The starting design is a 74-residue minibinder that lays two helices and a loop against its target, a GRAM domain-containing protein from the Asgard group. None of the binders here has been made or tested, so all structures and effects on binding are predictions.

Starting design: DEYEYELYGFYEFVEQLKQGLKYLEENKEEFVGNPDAFKEFVFSVPGMPIEELTEAQLKALNAFRGKAEEILEQ

Target: MFKKKSKIILEKFPEEDIIKKQVGANCFGQESKGLRQIRGNGVLILTDEELFFEYWVPEREIHIPIKSINAIEKTKWHLKKTKGRPLLKVNYFNDEGEEDSIAWWVNDVQEWVNVLERKILSS

The predicted pose of the binder on its target:
Amino acid sequence: MFKKKSKIILEKFPEEDIIKKQVGANCFGQESKGLRQIRGNGVLILTDEELFFEYWVPEREIHIPIKSINAIEKTKWHLKKTKGRPLLKVNYFNDEGEEDSIAWWVNDVQEWVNVLERKILSS
Amino acid sequence: DEYEYELYGFYEFVEQLKQGLKYLEENKEEFVGNPDAFKEFVFSVPGMPIEELTEAQLKALNAFRGKAEEILEQ
């Protein structure tokens, strides 16, 4: 369980800026990236400005500005994959200006949904 | 094309394993004398559970495990 890597990732953000985090979130991939993606583990971080995810391996950052998010959902399926448990799904406009989506397995999906919905409503 | 989908997924899977080996080589001190930490690391590198792997991915995972054990023995 990539302890040193997770610490380095978390240290990219001042502790006071982190609204919610999960070490060991499992990313199902971004819809716009197509068939090249497999699931990957990493760290999910919510701040006032963005929902941020970084894979443990290979190192890859995903930045989703809060302003770009248009819907938060619970779903069991993403990119034809499932873990048999609800996933946190975020619908947003990506850097290309296209509609996109991304999903994660997280420990408490409903809590993530609640916090994110409050954040996008206050933006 | 489903064949292209599987081919691209395999390359990304192998890249996950290669980056996992790199992490292990650079951070051996986290794992030497700590078999539980090593086991958790091995299961954490692939983002997919074993029952979801193709035969090709499973073969690559087994090669990764062997290489990881060799690295720790150095």

The binder's first helix runs along the target's L35 to R39 loop, passes target V57 and P58, and reaches F2 and K4 near the target's N-terminus. From the second helix, binder F41, S44 and V45 gather around target F2. In the loop that follows, the backbone of binder G47 hydrogen-bonds to target N26, while binder M48 and E52 meet target R39. Each candidate is built on the running best, initially this design, and compared with it.

Y23R is predicted to destabilize the complex. The binder's tyrosine rests against target F2, and with arginine there the model finds no convincing way to seat the binder. A flexible, charged side chain is probably a poor replacement for an aromatic ring beside a phenylalanine. Y23 stays.

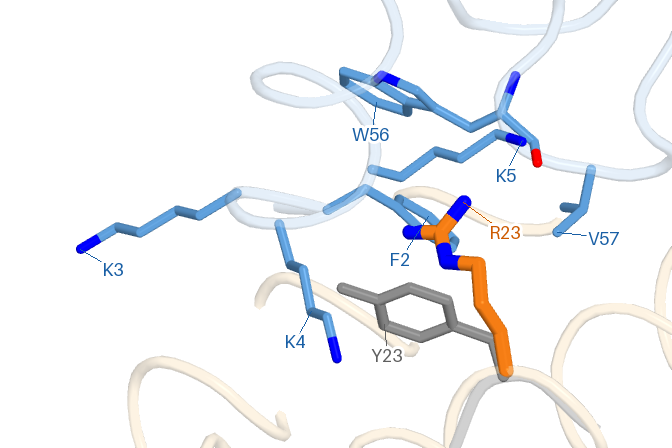
Y23R is laid onto the earlier pose near target F2, K4 and K5, with the old side chain gray, the new one orange and target residues blue. Dashes in these pictures mark polar contacts in a single prediction; the description keeps to bonds found in a majority of the models.

With G47M, the modelled interaction gets weaker. Binder G47 bonds to target N26 through its backbone, whereas the methionine version cannot be placed reliably. Glycine allows close approaches and backbone angles that other residues resist, and this loop may need that freedom. The starting design remains the running best.

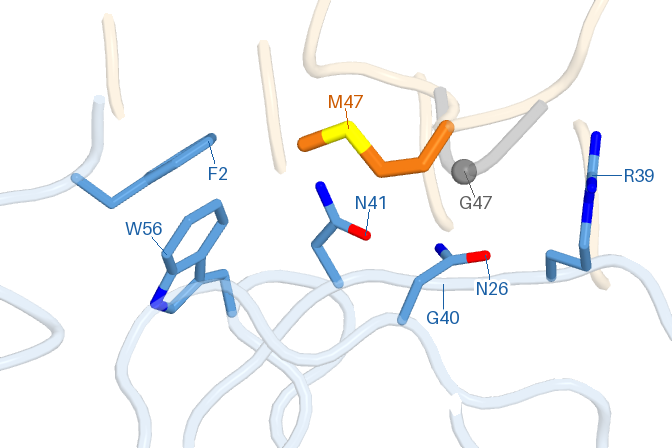
G47M is shown with target N26, R39, G40 and N41.

The G9R/Q16R candidate is predicted to bind more tightly and becomes the running best. Binder G9 only grazes target L35, R36 and I38, but R9 hydrogen-bonds to the L35 backbone and lies against R36, Q37 and I38. Binder R16 keeps the glutamine's contact with target I38 and its bond to the R39 backbone, and also reaches V57. Nearby, binder Y5 picks up target R36.

Arginine can suit an exposed loop, even a positively charged one, because its long stem covers nonpolar surface while its tip donates hydrogen bonds to backbone carbonyls. Position 9 changes more visibly, but the credit belongs to the pair.

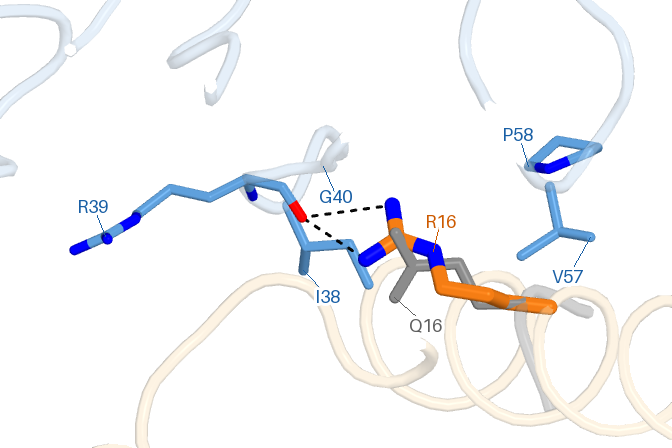
Q16R is shown with target I38, R39, V57 and P58.

Q19A is predicted to stabilize the complex, so it is carried forward. Alanine touches target V57 and P58 just as glutamine does, while binder R16 gains contact with P58 and binder N27 regains its hydrogen bond to target K4. A plausible reading is that a small, helix-friendly side chain lets the helix settle against this nonpolar patch without burying a polar amide.

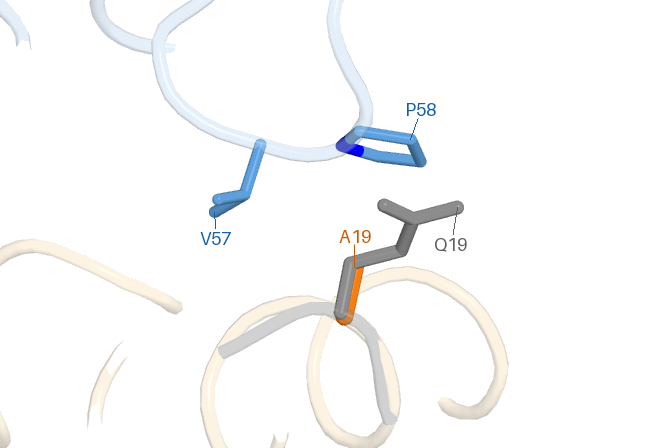
Q19A is shown beside target V57 and P58.

With E12L/S44E, the modelled interaction gets stronger, and both substitutions join the running best. Binder E12 touches target I38, and leucine covers Q37 as well, which seems a better chemical match beside an isoleucine. At binder position 44, the backbone bond to target N41 persists while the side chain's contact moves from target M1 to W56. Binder R9 gives up its contact with target R36. Either substitution could be responsible for the gain.

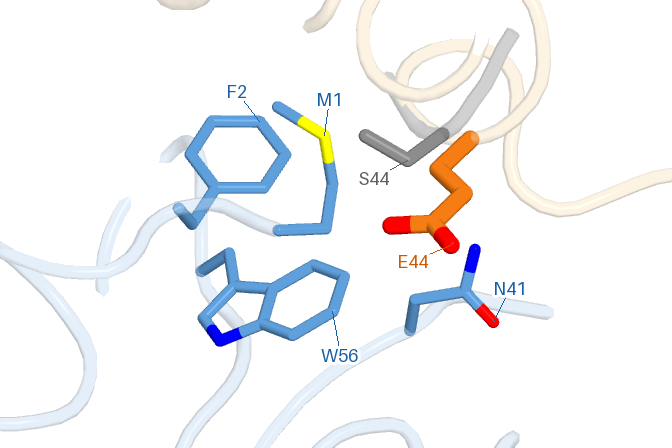
S44E is shown with target M1, F2, N41 and W56.

L12W/E15W is much less likely to bind, by the model, and is dropped. In the running best, binder L12 fits against target Q37 and I38, and binder E15 just brushes target P58. With the tryptophans, no credible bound arrangement emerges. The large rings may crowd the helix away from the target, though the fault could lie with either one.

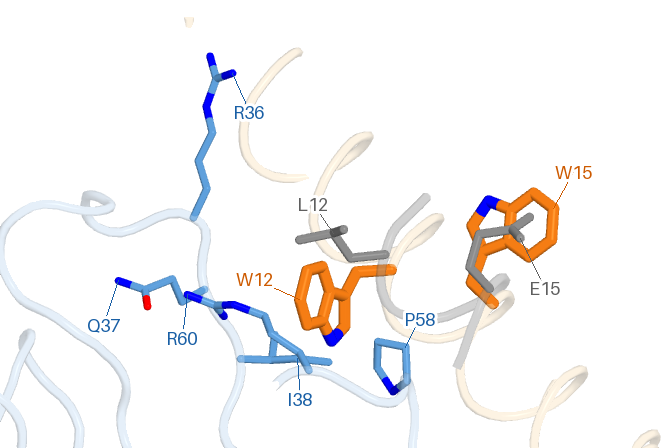
L12W and E15W are shown with target Q37, I38, P58 and R60.

E30D/E40R leaves predicted binding about the same. Binder E30 lies against target K3 and bonds to its backbone, while the shorter aspartate forms a salt bridge with K4 instead. Binder position 40 touches target M1 with either charge. Binder R16 and E44 also gain hydrogen bonds to the backbones of target V57 and M1, respectively. New polar contacts need not bring a net benefit, since they replace bonds to water. Neither substitution is kept.

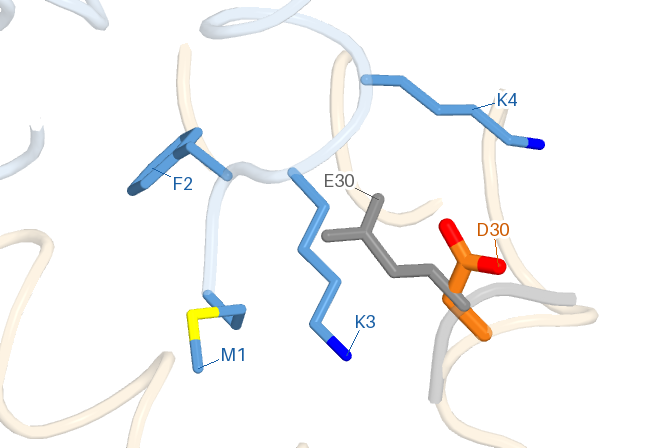
E30D is shown with target M1 through K4.

F31Y makes the design more likely to bind, by the model, and gives a new running best. The binder's phenylalanine hardly reaches target M1, whereas tyrosine hydrogen-bonds to the M1 backbone. Binder E30 adds a bond to the backbone of target K4, and binder E44 to that of M1. The added hydroxyl is the only chemical difference, though its benefit may come from a better fit around the whole N-terminus as much as from its own bond.

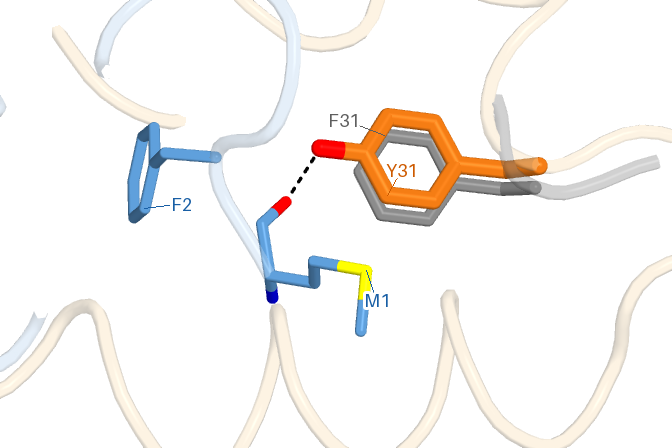
F31Y is shown next to target M1 and F2.

With Y5I/Y8E, the modelled interaction is essentially unchanged, and the running best keeps its tyrosines. Isoleucine at binder position 5 touches target L35 and R36 as before. Glutamate at position 8 stays against R36 and adds a salt bridge to it. Meanwhile, binder R9 trades packing against target Q37 for a bond to its backbone, and binder M48 loses target I38. The gains and losses may simply cancel.

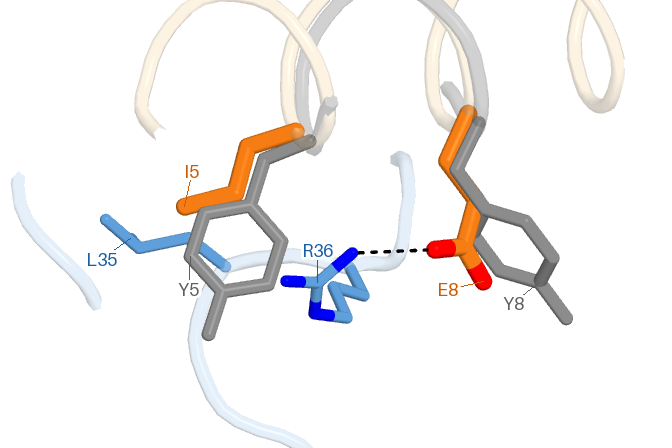
Y5I and Y8E are shown with target L35 and R36.

Y8P/P46L is predicted to destabilize the complex severely and is discarded. The contacts explain little of this: binder position 8 still touches target R36, position 46 still only skims target R39, binder E44 gains target F2, and binder Y31 loses its bond to target M1. The cost may lie within the binder itself. Proline at position 8 removes a backbone hydrogen-bond donor from a helix, and replacing P46 could loosen the loop.

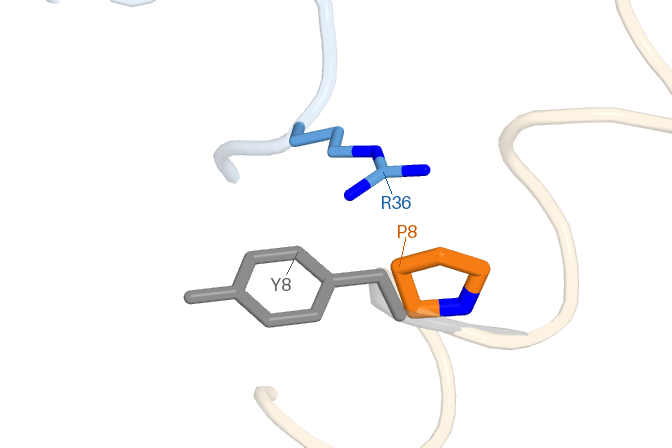
Y8P is shown beside target R36.

E44L makes no appreciable difference to predicted binding, so E44 stays. Leucine preserves the backbone bond to target N41 and the contact with W56, and it leans on target M1 where glutamate hydrogen-bonds to it. A charge therefore seems unnecessary here. Binder Y31 also loses its bond to M1, which suggests that this loss alone does not account for the large drop with Y8P/P46L.

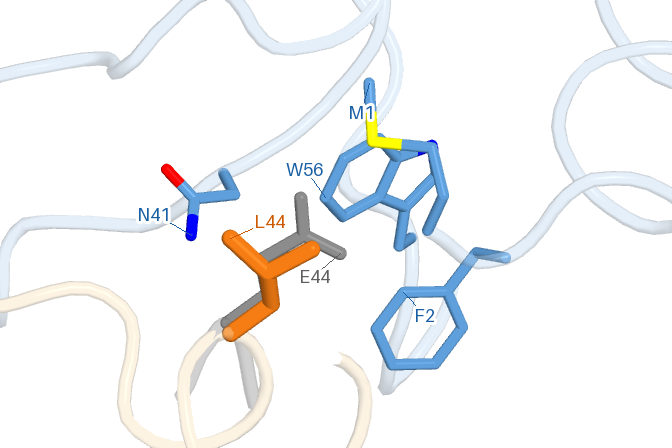
E44L is shown with target M1, F2, N41 and W56.

The P49K candidate is predicted to bind far more weakly and is set aside. Binder P49 makes only glancing contact with target R39, yet the lysine version has no dependable position on the target. Proline may shape the loop that presents binder M48 and E52, and lysine would also bring a positive charge close to R39. A residue can matter while hardly touching the target.

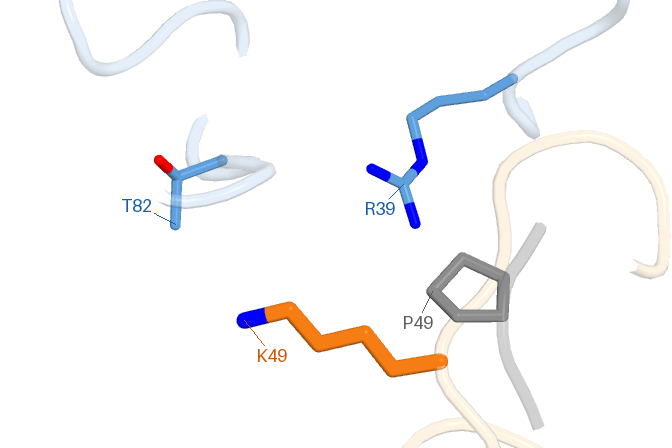
P49K is shown with target R39 and T82.

Y23F/E40G is far less likely to bind, by the model, and neither substitution is kept. Binder Y23 lies against target F2 and K5 and hydrogen-bonds to the backbones of K4 and K5, while binder E40 touches target M1. The altered binder cannot be placed with any certainty. Phenylalanine lacks the hydroxyl for those bonds, and glycine both removes a side chain and tends to weaken a helix, so either could be to blame.

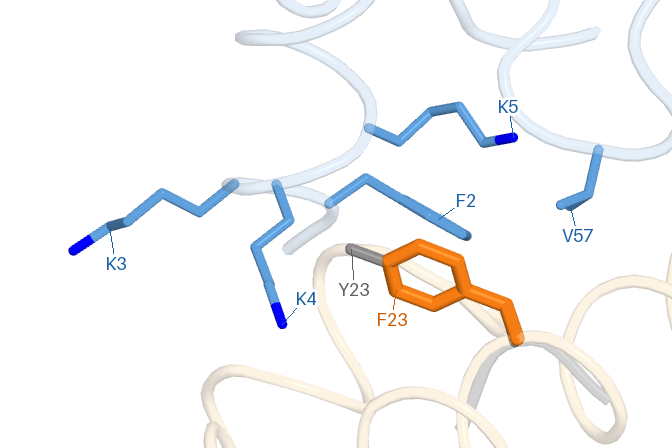
Y23F is laid onto the earlier pose near target F2, K4 and K5.

With E52P, the modelled interaction gets much weaker. Binder E52 forms a salt bridge with target R39, which proline cannot do, and the model no longer settles on a bound arrangement. Both the lost charge pair and a newly constrained loop backbone could contribute. The glutamate is retained.

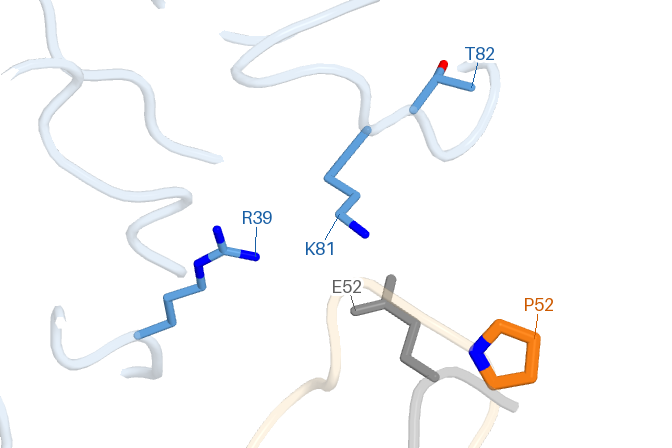
E52P is shown with target R39, K81 and T82.

A19L/E40F is predicted to destabilize the complex greatly and is dropped. Binder A19 sits against target V57 and P58, and binder E40 against target M1, but the bulkier pair yields no trustworthy complex. Leucine may be too large for the space alanine occupies, or the aromatic ring may fit poorly beside M1.

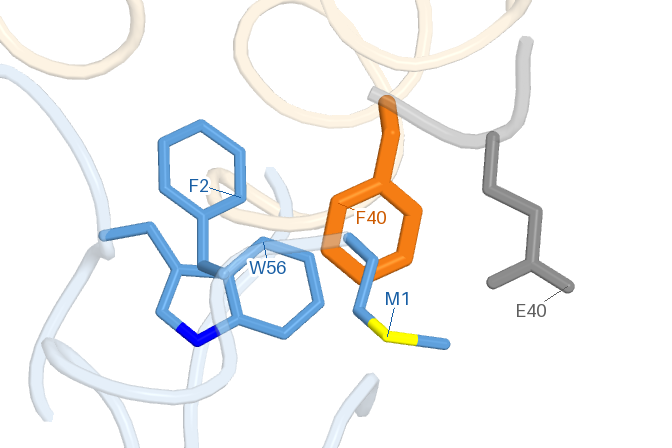
E40F is laid onto the earlier pose near target M1, F2 and W56.

The A19L/E40W candidate is predicted to bind much more weakly, leaving the running best unchanged. Binder W40 still touches target M1, while L19 keeps target V57 but loses P58. Along the same helix, binder L12 loses target Q37, R16 loses P58, and Y23 loses its bond to the K5 backbone. This pattern suggests that the branched leucine pushes the helix away, although A19L is never tried without a change at position 40.

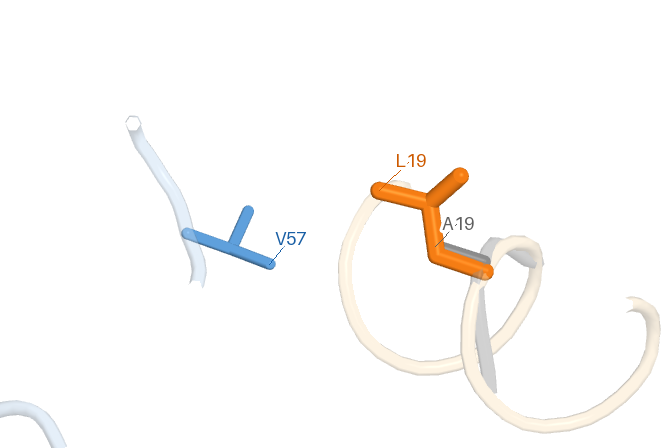
A19L is shown beside target V57, with the old binder laid onto the new pose.

The best design overall carries G9R/E12L/Q16R/Q19A/F31Y/S44E. It is predicted to bind far more tightly than the starting design, and the model is confident of its interface.

Final design: DEYEYELYRFYLFVERLKAGLKYLEENKEEYVGNPDAFKEFVFEVPGMPIEELTEAQLKALNAFRGKAEEILEQ

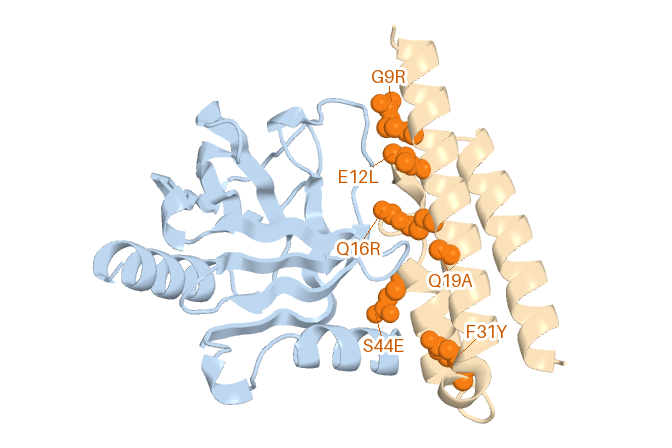
The whole final complex is shown with the target pale blue, the binder pale orange and the side chains that differ from the start as orange spheres.

Against the target's L35 to R39 loop, the predictions favor a binder helix that covers I38 and bonds to the exposed backbone, with arginines at positions 9 and 16 and leucine at 12. A small alanine at binder position 19 suits target V57 and P58. At the target's N-terminus, they favor binder Y23, F41 and V45 around F2, with Y23, E30 and Y31 bonding to the target backbone. The binder loop does best with G47 beside target N26, P49 intact and E52 paired with target R39.

There is some freedom at binder position 44, which takes glutamate or leucine, and Y5I/Y8E and E30D/E40R are both tolerated. The predictions argue against arginine at 23 and against the changes tried at 47, 49 and 52. On the less certain evidence of paired substitutions, they also discourage extra bulk at 12, 15 and 19, loss of the Y23 hydroxyl or of P46, aromatic rings at 40, and new prolines or glycines within the helices.